The starting design is a nanobody that sits against its target, an antitoxin SocA-like Panacea domain-containing protein from a Thermoprotei archaeon, using all three CDR loops. No binding has been measured: every structure and outcome here is a computed prediction.

Target: MGRYREVAALLRFLQLEPESDDLRSRLIVQKVVYIAQSCFGIDLGYKFKWYSRGPYSRALGREFGKVVKSLKEGLEVTEVAPSVVHLQDFLRELWRVAGRVDKSEALEIAASLIMLCRDIYPPVKDPVSELMRRKSFLKRDVVESIWGVVKRFGCCSQEGAC

Starting nanobody: QVQLVESGGGLVQAGGSLRLSCAVSGRISSRGNIGWFRQAPGKEREFVATIRVSSDSTLYADSVKGRFTISRDTAKNMVFLQMNSLKIEDTALYYCAVEGPVAYVLIRATGGFKYWGQGTQVTVSS

Numbering is sequential along each chain, rather than following an antibody scheme. CDR1 lies against the target's Gln37 to Gly41 and its C-terminal tail. CDR2 covers the target's Pro82, His86 and Phe153, while CDR3 reaches the helix carrying Glu6 and the loop around Ala81. Each step mutates the best nanobody so far, called the parent.

## Step 1: positions 31, 104 and 108

The mutations are arginine 31 to tyrosine, tyrosine 104 to lysine and arginine 108 to isoleucine. Arg31 hydrogen-bonds to the target backbone at Gln37 and Ser38 and forms a salt bridge with Glu159. Tyr104 rests on the target's Arg3 and Asp43, and Arg108 grazes Glu79.

After these mutations, the predicted affinity is far lower. The variant has no reliable placement. Losing Arg31's polar contacts could be responsible, but the three effects cannot be separated.

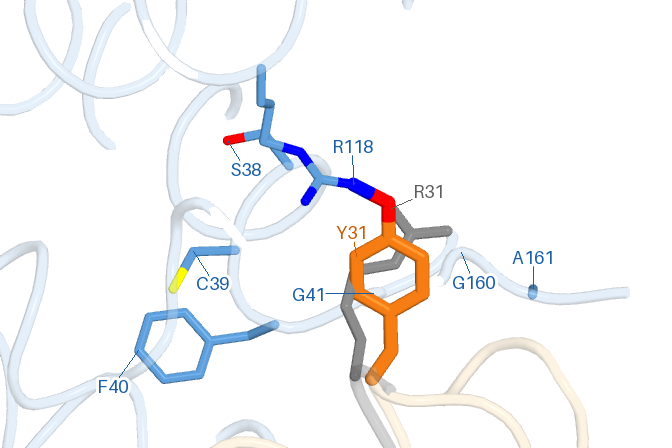
Arginine 31 to tyrosine near the target's Ser38 to Gly41 and Arg118, with the old side chain gray, the new one orange and target residues blue. These views use one predicted model apiece and draw its polar contacts as dashes; the text follows the consensus of the predictions, so the two can differ.

## Step 2: positions 52, 103 and 107

This step changes arginine 52 to leucine, alanine 103 to glycine and isoleucine 107 to valine. Arg52 hydrogen-bonds to the target backbone at Cys39 and Phe153 and lies against Phe40 and His86. Ala103 pairs with the backbone of the target's Gly41 and Asp43, and Ile107 touches Ala81.

The modelled interaction is essentially undisturbed, and the parent stays. Leu52 keeps the packing without the hydrogen bonds. Gly103 bonds to the target's Arg3 and Asp43, while Val107 adds a backbone bond to Glu79 and contact with Val80. Elsewhere, the nanobody's Arg31 loses its salt bridge. Gains and losses may roughly cancel.

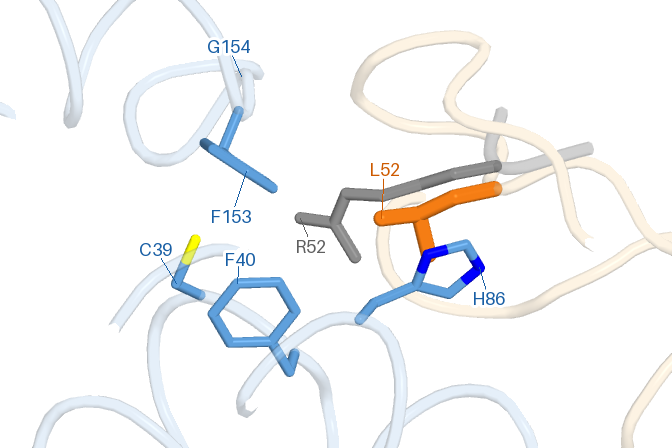
Arginine 52 to leucine beside the target's Cys39, Phe40, His86 and Phe153.

## Step 3: positions 55, 59 and 108

Here we have serine 55 to glutamine, leucine 59 to tryptophan and arginine 108 to tyrosine. Ser55 touches the target's Phe153, Leu59 sits on Pro82, Val85 and His86, and Arg108 brushes Glu79.

The set is a large predicted loss for binding, with no dependable pose. Tryptophan may be too bulky for the patch that leucine covers, though either other mutation could contribute.

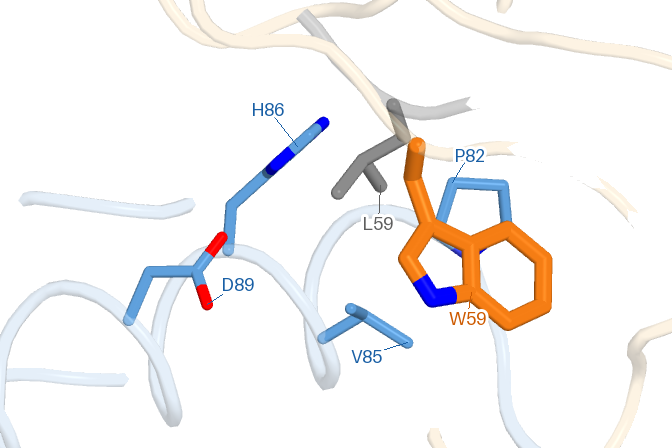
Leucine 59 to tryptophan by the target's Pro82, Val85 and His86.

## Step 4: positions 50, 59 and 104

The changes are threonine 50 to glycine, leucine 59 to glycine and tyrosine 104 to tryptophan. Thr50 and Leu59 both touch the target's Pro82, and Tyr104 contacts Arg3 and Asp43.

After this trio, the computed affinity is much lower, and the binding geometry is uncertain. The glycines remove two side chains that cover the target's Pro82, a plausible cost that cannot be distinguished from the tryptophan's effect.

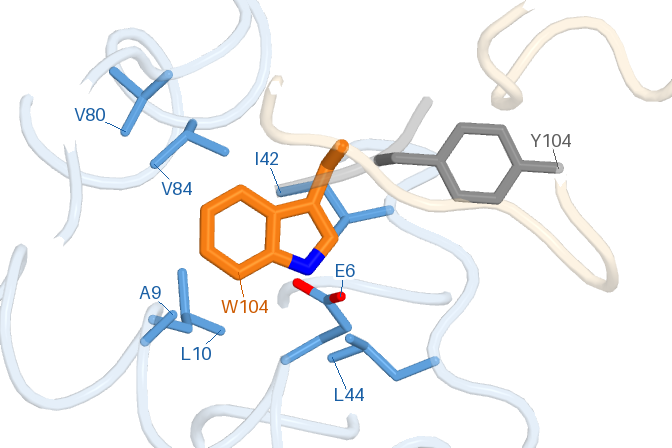
Tyrosine 104 to tryptophan, shown with the target's Glu6, Leu10, Ile42 and Val84.

## Step 5: positions 29, 54 and 104

Next come serine 29 to histidine, serine 54 to tyrosine and tyrosine 104 to threonine. Ser29 hydrogen-bonds to the target's Glu159, Ser54 sits against Gly154, and Tyr104 lies on Arg3 and Asp43.

Due to these mutations, the predicted interaction is badly undermined. No convincing complex emerges. Rings may not fit where the serines approach the target, although Tyr104 is also lost, as in steps 1 and 4.

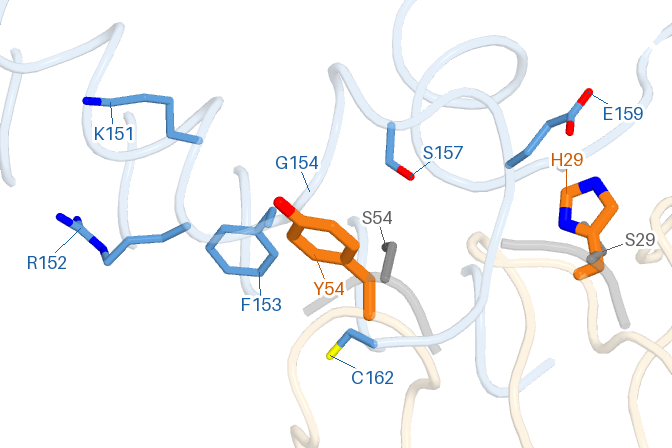
Serine 54 to tyrosine and serine 29 to histidine near the target's Phe153, Gly154 and Glu159.

## Step 6: positions 59, 106 and 109

This variant carries leucine 59 to phenylalanine, leucine 106 to phenylalanine and alanine 109 to glycine. Leu59 covers the target's Pro82, Val85 and His86, Leu106 meets Ala9 and Val77, and Ala109's backbone bonds to Glu79.

The combination is a major loss for modelled binding and leaves the pose unresolved. Flat aromatic rings may fit these patches less well than branched leucines, and glycine may loosen CDR3.

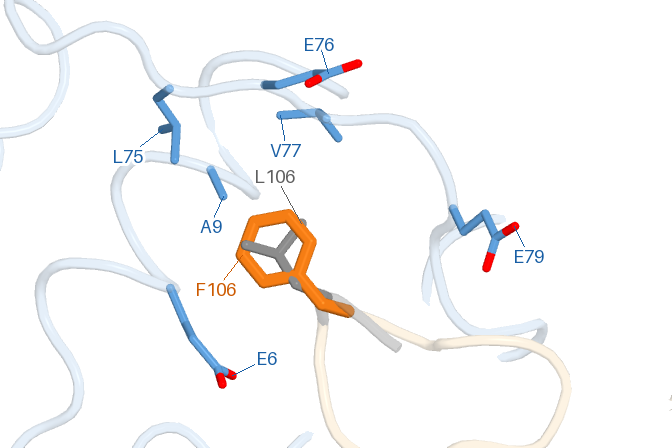
Leucine 106 to phenylalanine near the target's Ala9 and Val77.

## Step 7: positions 27, 28 and 54

The mutations are arginine 27 to histidine, isoleucine 28 to proline and serine 54 to aspartate. Arg27 touches the target's Gly160, Ile28 skims Gly160 and Ala161, and Ser54 contacts Gly154.

After these changes, the expected affinity drops sharply. With no trustworthy pose, the cause is open: proline could distort CDR1, or aspartate could put a charge where it is poorly solvated.

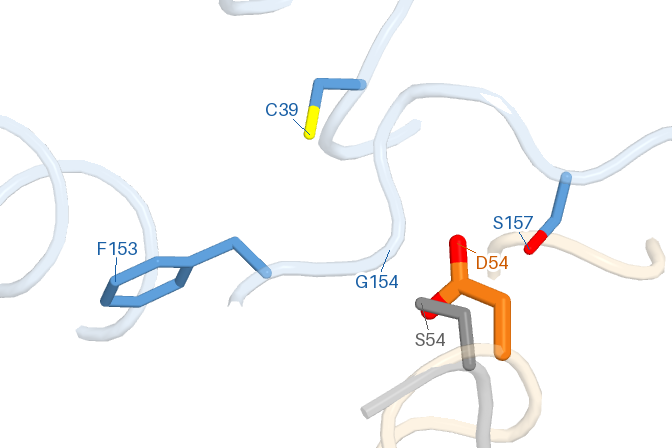
Serine 54 to aspartate beside the target's Phe153, Gly154 and Ser157.

## Step 8: positions 27, 30 and 108

This step combines arginine 27 to asparagine, serine 30 to glycine and arginine 108 to tyrosine. Arg27 contacts the target's Gly160, Ser30 touches Ser157 and bonds to the Gln158 backbone, and Arg108 only just reaches Glu79.

Due to the three together, the computed interaction is severely weakened. The nanobody finds no clear position, possibly because CDR1 has less hold on the target's tail.

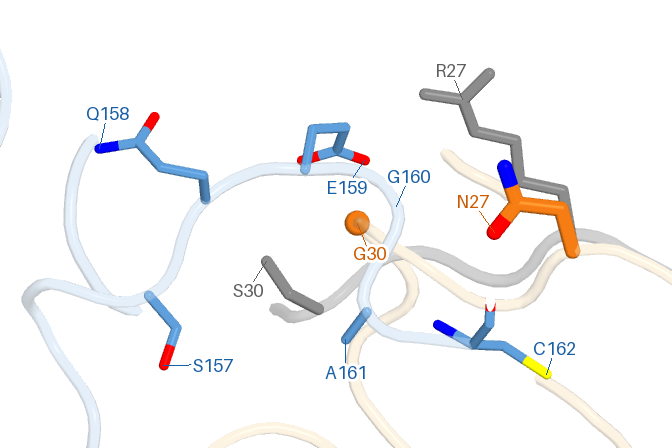
Serine 30 to glycine and arginine 27 to asparagine, laid onto the parent's pose beside the target's Ser157 to Cys162.

## Step 9: positions 28, 50 and 52

Now it is isoleucine 28 to valine, threonine 50 to isoleucine and arginine 52 to lysine. Ile28 lightly contacts the target's tail, Thr50 meets Pro82, and Arg52 bonds to the Cys39 and Phe153 backbones.

These mutations are a heavy predicted loss for binding, without a credible pose. Since step 2 tolerates leucine at 52, losing arginine's hydrogen bonds is an incomplete explanation. Crowding at 50 is another possibility.

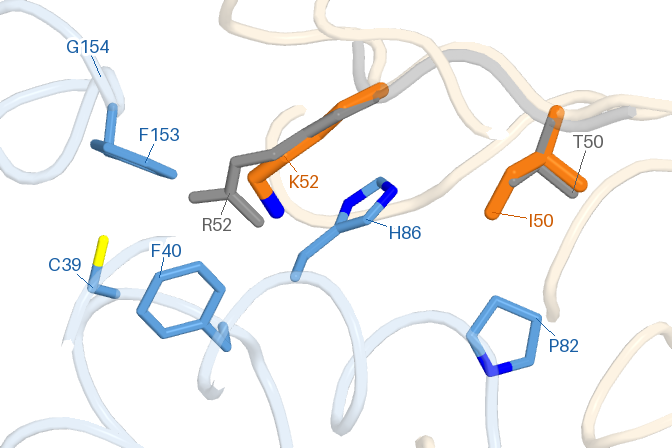
Arginine 52 to lysine and threonine 50 to isoleucine near the target's Phe40, Pro82, His86 and Phe153.

## Step 10: position 109

The only mutation is alanine 109 to serine. Ala109 makes a backbone hydrogen bond to the target's Glu79.

After this mutation, the predicted affinity is lower, and the pose becomes uncertain. Serine could make the same backbone bond, so the contacts do not explain the result.

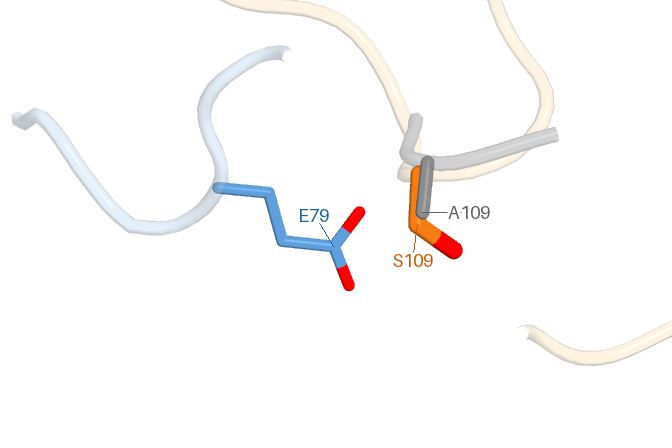
Alanine 109 to serine next to the target's Glu79.

## Step 11: position 57

This step changes serine 57 to isoleucine. Ser57 makes only glancing contact with the target's His86 and Phe153.

Due to this mutation, the modelled interaction is strongly reinforced, and the variant becomes the parent. Ile57 packs against both rings, probably burying surface that the small, polar serine leaves exposed. Elsewhere, the nanobody's Ser54 gains a bond to the target's Gly154 backbone, and its Val102 takes over from Ala103 in pairing with the target's Gly41.

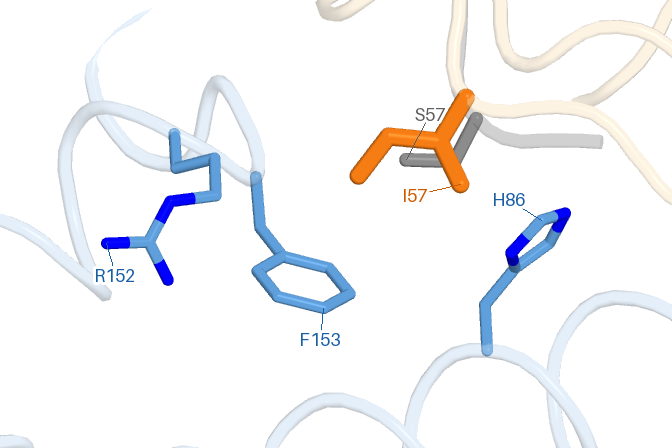
Serine 57 to isoleucine beside the target's His86, Arg152 and Phe153.

## Step 12: position 105

The mutation is valine 105 to serine. Val105 nestles among the target's Glu6, Ala9, Leu10 and Val84, with backbone bonds to Glu6 and Ala81.

The change is a large loss for predicted binding. Ser105 merely grazes the target's Arg3 and Ala81, and the nanobody's Leu106 shifts onto the target's Glu6 and Val84. Valine likely anchors CDR3 in a largely nonpolar pocket that serine cannot fill.

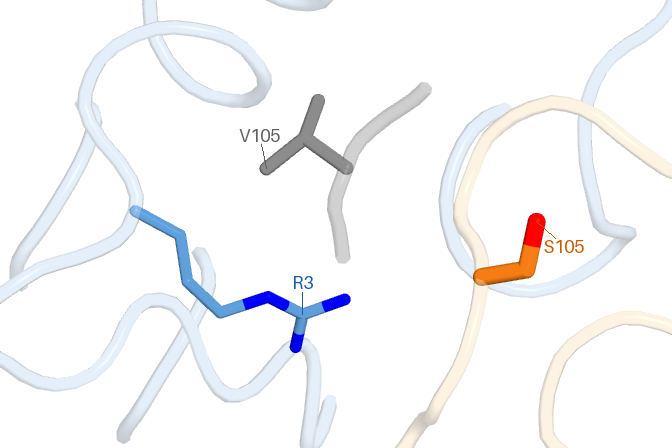
Valine 105 to serine near the target's Arg3, with the parent laid onto the new pose.

## Step 13: position 33

Here the change is asparagine 33 to glutamine. Asn33 hydrogen-bonds to the target's Ser83 and His86.

After this mutation, the computed affinity is far lower, and no pose is well supported. The amide is retained, so the extra methylene is the likely problem in a tight space.

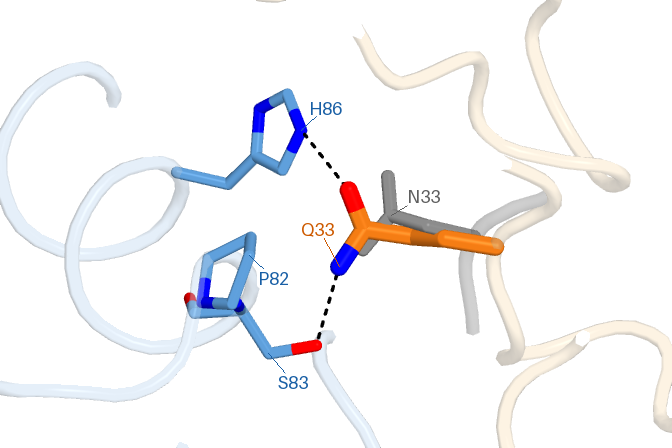
Asparagine 33 to glutamine by the target's Pro82, Ser83 and His86.

## Step 14: positions 31, 55 and 109

The mutations are arginine 31 to lysine, serine 55 to alanine and alanine 109 to proline. In this parent, Arg31 bonds to the target's Gln37 backbone, lies along Ser38 to Gly41 and Arg118, and pairs with Glu159. Ser55 touches the target's Phe153, while Ala109 bonds to Glu79 and touches Pro82.

Due to this set, the predicted interaction is reinforced, and all three are carried forward. Lys31 keeps arginine's contacts apart from the salt bridge, and Ala55 stays on the target's Phe153. Pro109 gives up the backbone bond and rests on the target's Glu79 and Pro82. Proline may stiffen CDR3 and alanine may suit the aromatic ring, but neither is tested alone.

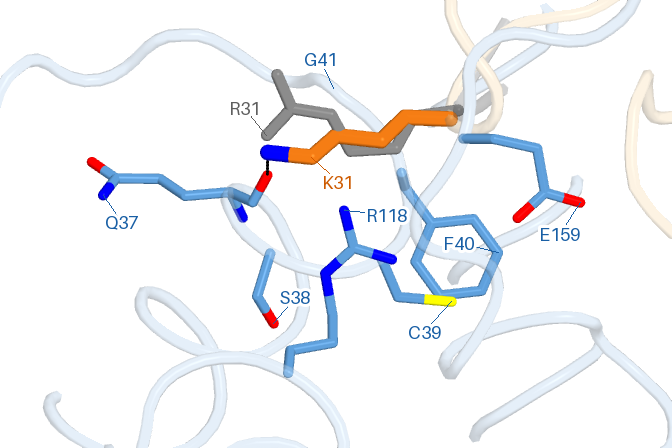
Arginine 31 to lysine near the target's Gln37 to Gly41, Arg118 and Glu159.

## Step 15: positions 105, 108 and 113

This variant has valine 105 to alanine, arginine 108 to leucine and phenylalanine 113 to leucine. Val105 fills its pocket by the target's Leu10 and Val84, Arg108 now forms a salt bridge with Glu79, and Phe113 lies on Pro82.

Together they are a steep loss for modelled binding. Ala105 and Leu108 make only faint contacts, Leu113 makes no stable one, and the nanobody's Ile107 and Pro109 lose packing too. An underfilled pocket would agree with step 12, though the other mutations may share the cost.

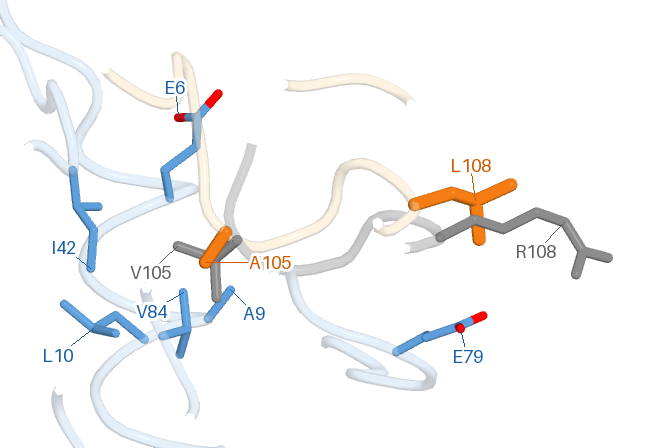
Valine 105 to alanine and arginine 108 to leucine, with the target's Glu6, Leu10, Glu79 and Val84.

## Step 16: positions 33, 103 and 108

The changes are asparagine 33 to alanine, alanine 103 to lysine and arginine 108 to lysine. Asn33 bonds to the target's Ser83 and His86, Ala103's backbone bonds to Arg3, and Arg108 pairs with Glu79.

After these mutations, the predicted affinity is higher, and all three are kept. Lys103 retains the backbone bond and adds packing and a salt bridge with the target's Asp43. Ala33 and Lys108 hardly touch the target, but the nanobody's Glu99 gains a bond to the target's Ser83 backbone. The new charge pair may help, and position 33 seems to tolerate shrinking better than lengthening.

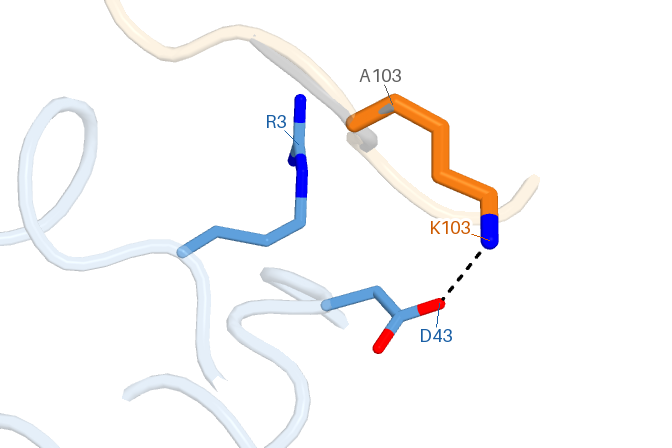
Alanine 103 to lysine beside the target's Arg3 and Asp43.

## What the target favors

The best design comes from step 16. It has a confidently modelled interface and is predicted to bind far better than the start, carrying Lys31, Ala33, Ala55, Ile57, Lys103, Lys108 and Pro109.

Final nanobody: QVQLVESGGGLVQAGGSLRLSCAVSGRISSKGAIGWFRQAPGKEREFVATIRVSADITLYADSVKGRFTISRDTAKNMVFLQMNSLKIEDTALYYCAVEGPVKYVLIKPTGGFKYWGQGTQVTVSS

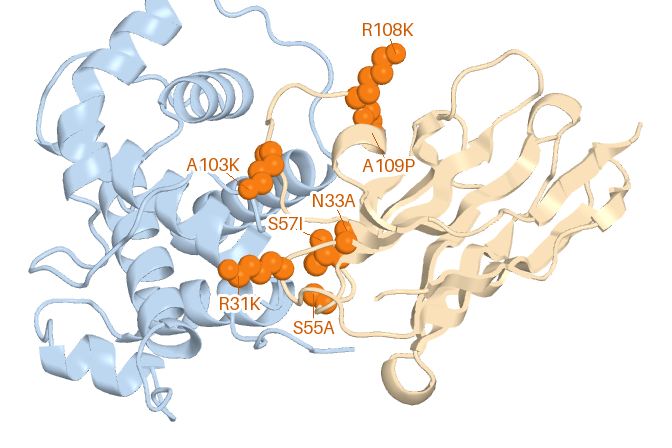
The whole final complex, with the target pale blue, the nanobody pale orange and side chains that differ from the start as orange spheres.

The predictions most clearly favor branched hydrophobic side chains at two nanobody positions: isoleucine at 57 against the target's Phe153, and valine at 105 in the pocket by Leu10 and Val84. Around the target's Pro82, they support keeping Thr50, Leu59 and Phe113, although these are only changed in groups.

Combined mutations also suggest lysine at 31 along the target's Gln37 to Gly41, lysine at 103 opposite Asp43, alanine at 33 and 55, and proline at 109. The predictions argue against shrinking 105, glutamine at 33 and serine at 109. Less certainly, they disfavor aromatics at 59, replacing Tyr104, and disturbing Ser29, Ser30 or Ser54 near the target's C-terminal end.